# Changes to a helical minibinder against elongation factor P-like protein

The binder covered a surface of *Escherichia coli* elongation factor P-like protein formed mostly by β-strands, where tyrosine, methionine and proline side chains lay alongside acidic residues.

Target sequence: MPRANEIKKGMVLNYNGKLLLVKDIDIQSPTARGAATLYKMRFSDVRTGLKVEERFKGDDIVDTVTLTRRYVDFSYVDGNEYVFMDKEDYTPYTFTKDQIEEELLFMPEGGMPDMQVLTWDGQLLALELPQTVDLEIVETAPGIKGASASARNKPATLSTGLVIQVPEYLSPGEKIRIHIEERRYMGRAD

Starting binder, 63 residues: SEIKRLLRAELRALVAEIEFLRALAREIGRGSEDERNARRIIKQEIKTTYKQFEAVVEMLNAQ

The binder's first helix contacted target Tyr76, Thr91 and Pro92 and formed salt bridges with Asp78 and the loop residue Asp89. Its second helix covered target Ser75, Tyr76, Met85 and Tyr90.

None of these binders was made or assayed, and all structures and binding effects were computed. Each mutant was built on and compared with the baseline, the best design up to that point.

## 1. Leu11Ile/Val15Leu/Tyr50Phe/Phe53Tyr

Binder Leu11 touched target Tyr76, and Val15 touched Pro92. Binder Tyr50 lay against target Met85 and Tyr90, and Phe53 against Ser75, Tyr76 and Met85. There was reason to expect much weaker binding from this mutant. It had no reliable bound position, so contacts could not explain the loss.

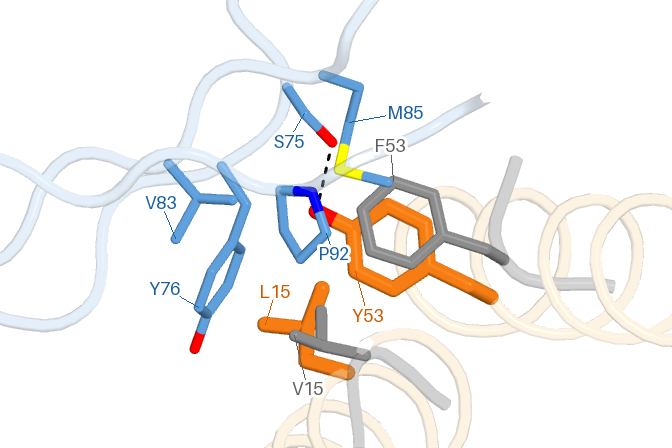
Binder Phe53Tyr and Val15Leu near target Tyr76, Met85 and Pro92, with old side chains gray, new ones orange and target residues blue. Here and below, any dashes link polar atoms that lie close in one sampled model; a bond that most other predictions lack is treated as absent in the text.

## 2. Leu11Ile/Ile42Leu/Tyr50Phe/Phe53Tyr

Three of those changes recurred, joined by one at binder Ile42, which had no steady target contact. The set appeared to hurt predicted binding severely, again leaving the placement uncertain. Keeping Val15 was therefore not enough to avoid the loss.

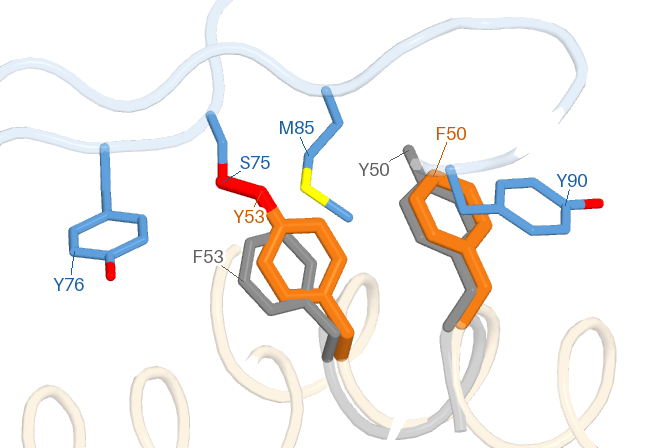
Binder Phe53Tyr and Tyr50Phe beside target Ser75, Tyr76, Met85 and Tyr90.

## 3. Arg8His/Val15Tyr/Ile18Leu

In the first helix, Arg8 met target Asp78, Val15 met Pro92, and Ile18 grazed Met85, Tyr90 and Pro92. Once changed, the design became a much weaker binder in the model. No dependable complex emerged, although a bulky tyrosine at position 15 may have crowded the interface.

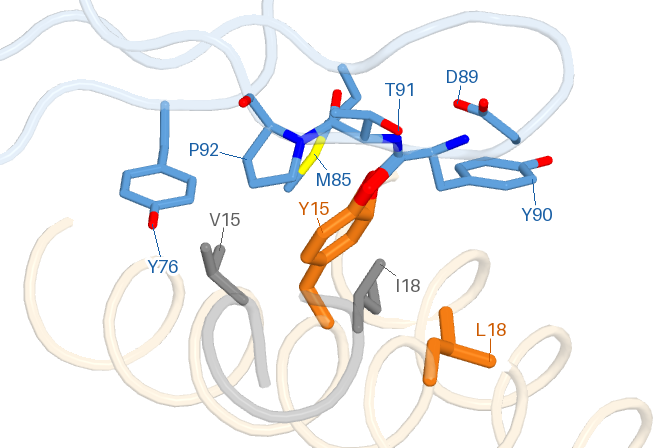
Binder Val15Tyr and Ile18Leu near target Tyr76, Met85, Tyr90 and Pro92.

## 4. Val15Ile/Ile46Trp/Tyr50Gly

Binder Val15 contacted target Pro92, while Ile46 and Tyr50 both rested on Tyr90. Much weaker binding was expected, and the docking was uncertain. Glycine removed an aromatic ring and may have loosened the second helix, but its effect was not isolated.

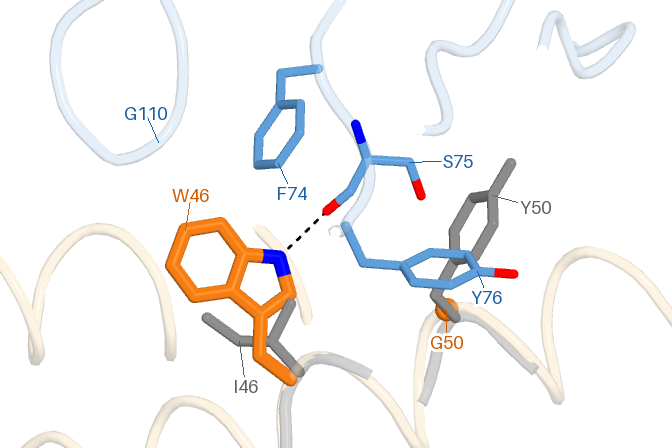
Binder Ile46Trp and Tyr50Gly, with the old binder overlaid on the new pose, near target Phe74, Ser75, Tyr76 and Gly110.

## 5. Glu19Arg/Asn37Arg/Tyr50Phe

Binder Glu19 touched target Pro92, Tyr50 touched Met85 and Tyr90, and Asn37 had no lasting partner. The changes seemed to help predicted binding, and the mutant replaced the starting design as the baseline. Arg19 and Phe50 kept the same neighbors, so contacts alone did not explain the gain. Added positive charge may have suited the acidic site.

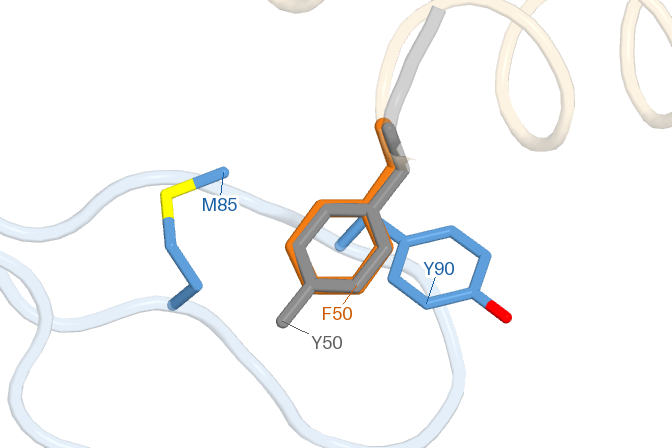
Binder Tyr50Phe beside target Met85 and Tyr90.

## 6. Glu2Ala/Val15Leu/Glu54Gln

Of these binder residues, only Val15 consistently touched the target, at Pro92. With the changes introduced, modelled binding became slightly tighter, and all three were carried forward. Leu15 reached target Tyr76, Val83 and Met85 as well as Pro92, while binder Arg8 lost a hydrogen bond to the backbone of target Val77. Fuller nonpolar packing or reduced negative charge could have contributed.

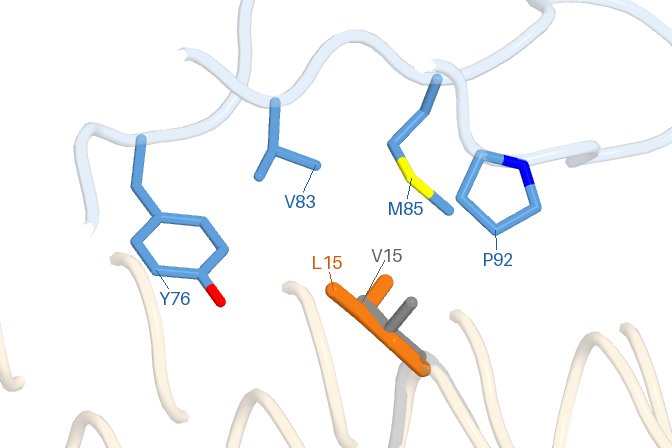
Binder Val15Leu among target Tyr76, Val83, Met85 and Pro92.

## 7. Ala13Gly/Arg26Ala/Phe53Tyr

Binder Ala13 and Arg26 lacked stable target contacts, whereas Phe53 covered target Ser75, Tyr76 and Met85. The calculations pointed to much weaker binding, without a trustworthy bound structure. Glycine could have destabilized the first helix, or the added hydroxyl could have fitted poorly in this design.

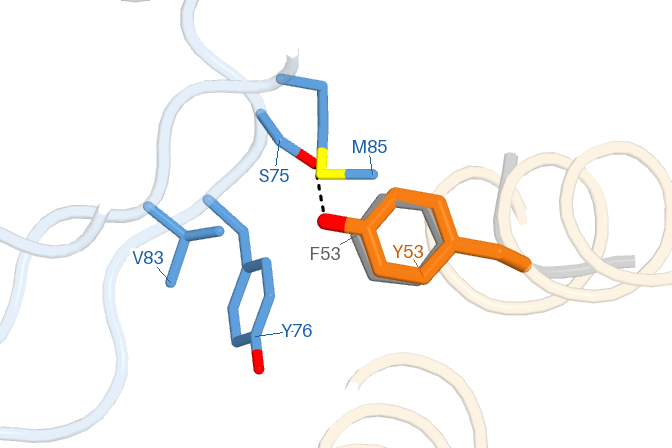
Binder Phe53Tyr near target Ser75, Tyr76, Val83 and Met85.

## 8. Leu24Gln/Arg26Ala/Phe53Tyr

Arg26Ala and Phe53Tyr returned with a change at Leu24, another first-helix residue without a regular target partner. This combination also looked highly damaging to predicted binding, and its placement was unresolved. The loss occurred without Gly13, shifting suspicion toward the shared changes.

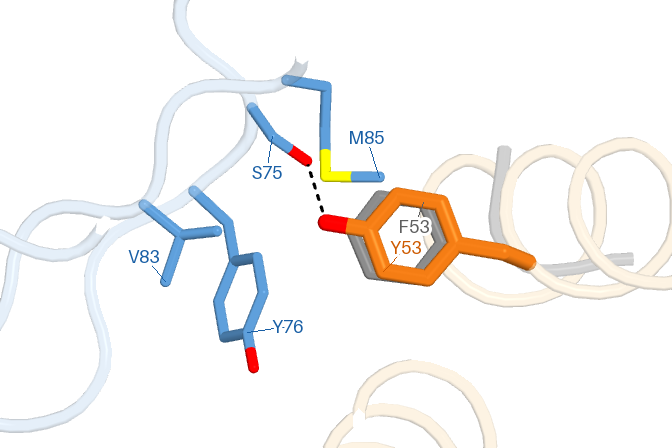
Binder Phe53Tyr with target Ser75, Tyr76, Val83 and Met85.

## 9. Ala13Gly/Ala25Leu/Asp34Ser/Phe53Tyr

Here only binder Phe53 had steadily engaged the target, around Tyr76. After the changes, the design was a far weaker predicted binder with no settled orientation. Arg26 was intact, leaving Phe53Tyr as the change common to mutants 7 through 9, though it had not been tested alone.

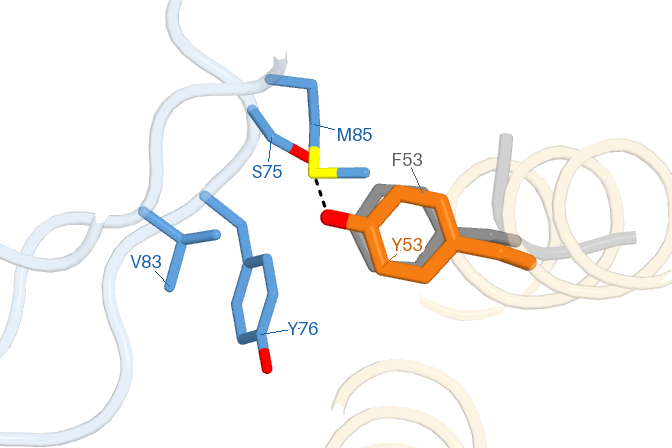
Target Ser75, Tyr76, Val83 and Met85 around binder Phe53Tyr.

## 10. Ala2Glu/Leu15Val/Glu27Gln/Arg37Asn

Binder Leu15 spanned target Tyr76, Val83, Met85 and Pro92, while the other three residues made no persistent contact. Binding was expected to be about the same, and the baseline was retained. Val15 touched only Pro92, but binder Arg8 regained its hydrogen bond to the target Val77 backbone. These effects may have offset each other, and neither Leu15 nor Arg37 appeared essential.

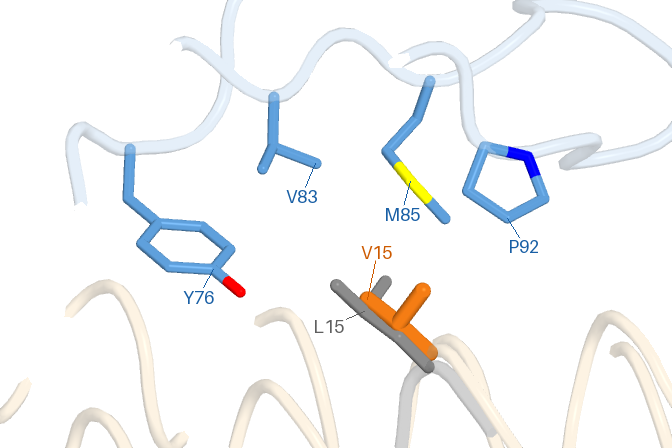
Binder Leu15Val among target Tyr76, Val83, Met85 and Pro92.

## 11. Arg8Asn/Lys47Trp/Phe50Ile

Binder Arg8 brushed target Val77 and Asp78, Lys47 leaned on Tyr90, and Phe50 lay over Met85 and Tyr90. The changes seemed to impair computed binding greatly. New contacts could not be assigned reliably, but reshaping two neighbors of target Tyr90 plausibly disrupted packing there.

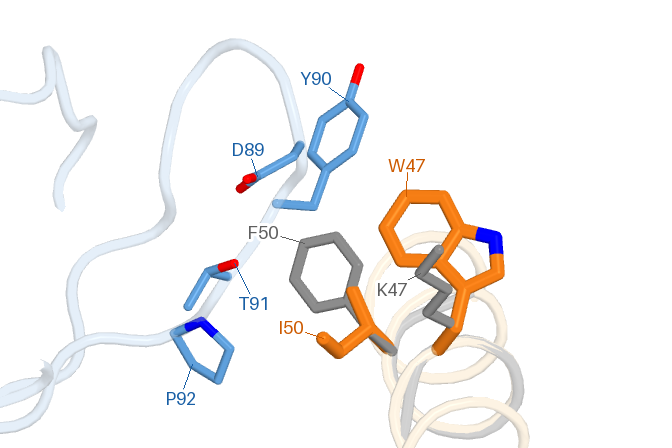
Binder Phe50Ile and Lys47Trp, with the old binder overlaid on the new pose, near target Asp89, Tyr90, Thr91 and Pro92.

## 12. Arg26Ala/Phe50Tyr/Phe53Tyr

Binder Phe50 and Phe53 both touched target Met85, while Arg26 had no steady partner. Once the changes were in place, modelled binding became much weaker. Both tyrosines preserved the ring contacts, and Tyr53 added a hydrogen bond to target Ser75. Binder Arg12 gained packing against target Asp78, while Leu15 lost Pro92. That shift may have been costly, but it did not clearly explain so large a drop.

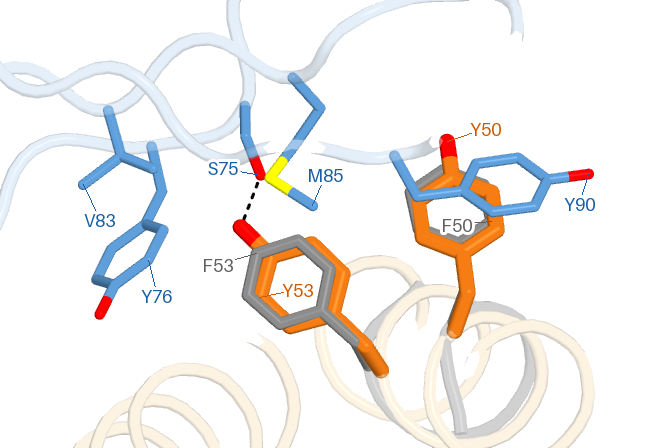
Binder Phe53Tyr and Phe50Tyr near target Ser75, Tyr76, Met85 and Tyr90.

## 13. Leu11Ile/Arg26Ala/Thr48Asp/Phe53Lys

Binder Leu11 and Phe53 both met target Tyr76, whereas Arg26 and Thr48 had no sustained contact. There were grounds to expect far weaker binding, and no credible arrangement was found. Lysine put a charge where a ring had covered largely nonpolar surface, a possible contributor to the loss.

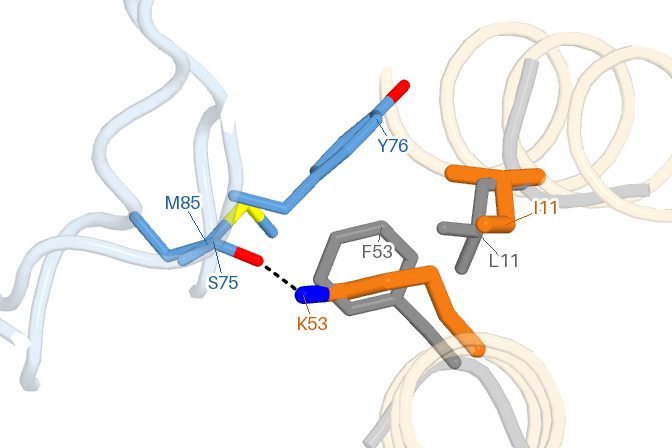
Binder Phe53Lys and Leu11Ile beside target Ser75, Tyr76 and Met85.

## 14. Leu11Met/Arg22Phe/Val57Phe

Binder Leu11 and Val57 touched target Tyr76. Binder Arg22 formed a salt bridge with target Asp89 and hydrogen bonds to its backbone and to Thr91. The set appeared very harmful to predicted binding, leaving the bound geometry in doubt. Phenylalanine could not supply arginine's polar bonds, a likely cost, though crowding at Tyr76 was also possible.

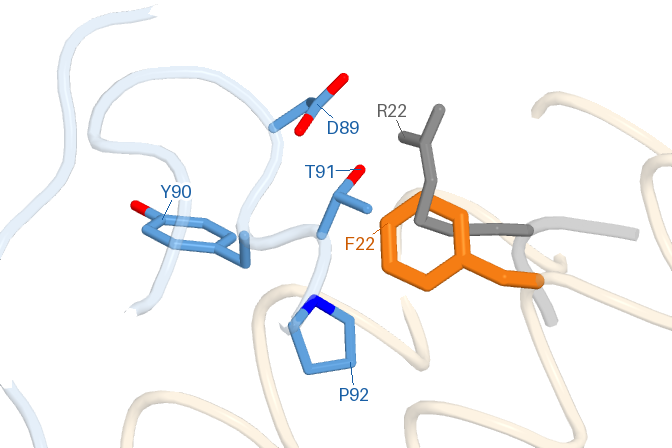
Binder Arg22Phe near target Asp89, Tyr90, Thr91 and Pro92.

## 15. Glu17Gln/Arg26Ala/Lys51Asp/Ala55Pro

None of these residues, two in each binder helix, consistently touched the target. With all four changed, the design became a slightly tighter predicted binder and the new baseline. The replacements made no steady contacts either, leaving the gain unexplained, particularly as proline usually strains a helix. Arg26Ala, present in several earlier losses, was tolerated here.

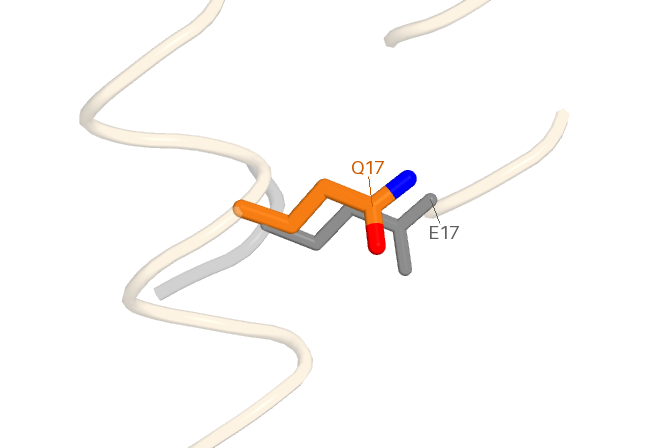
Binder Glu17Gln, with no target residue close enough to be drawn.

## 16. Glu27Gln/Phe50Tyr/Phe53Tyr/Met59Arg

Binder Phe50 and Phe53 together covered target Ser75, Tyr76, Met85 and Tyr90, while Glu27 and Met59 lacked regular partners. Binding was expected to be neither appreciably stronger nor weaker, so the baseline stood. Tyr53 hydrogen-bonded to target Ser75, and binder Arg8 and Asn61 gained hydrogen bonds to the backbones of target Val77 and Ser75, respectively. Binder Val57 lost contact with target Tyr76. The contrast with mutant 12 suggested that the effect of the tyrosine pair depended on the surrounding sequence.

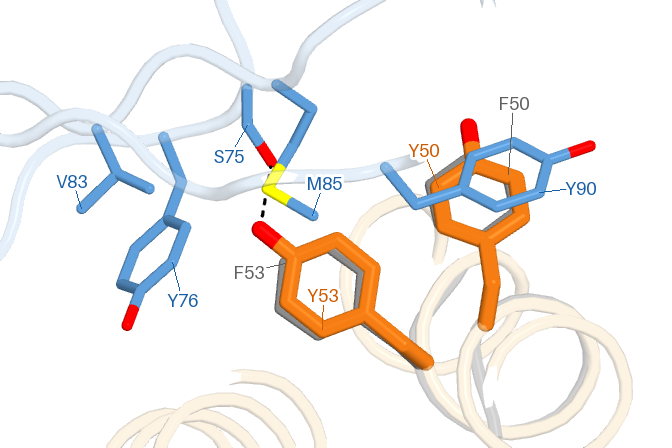
Binder Phe53Tyr and Phe50Tyr beside target Ser75, Tyr76, Met85 and Tyr90.

## Final design and target preferences

The best design was mutant 15: SAIKRLLRAELRALLAQIRFLRALAAEIGRGSEDERRARRIIKQEIKTTFDQFQPVVEMLNAQ

It combined the changes from mutants 5, 6 and 15 and was predicted to bind far better than the starting design. Its interface, modelled with moderate confidence, included a hydrogen bond from binder Arg19 to target Thr94.

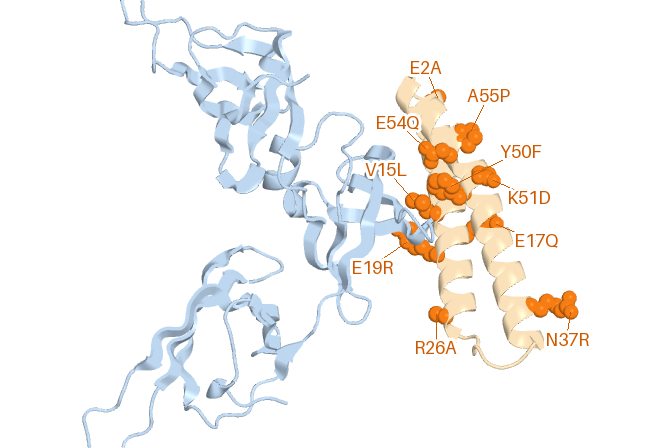
The final complex, with the target pale blue, the binder pale orange and side chains that differ from the start as orange spheres.

The predictions favored a nonpolar center: binder Leu11, Val57 and Leu60 around target Tyr76, leucine or valine at position 15 against Pro92, and aromatic rings at positions 50 and 53 over Met85. Binder Ile46 and Lys47 joined Phe50 on target Tyr90. Phenylalanine was the safer choice at position 53, where tyrosine accompanied large losses in all but one mutant despite being able to bond to target Ser75.

Around this center, the favored design paired binder Arg12 with target Asp78, Arg19 with Thr94, and Arg22 with Asp89 and Thr91. The predictions disfavored mutants that removed either aromatic ring, replaced Leu11 or Arg22, put glycine in a helix, or added bulky aromatics at binder positions 15, 46, 47 or 57. Because every mutant carried several changes, these preferences remained inferences from combinations.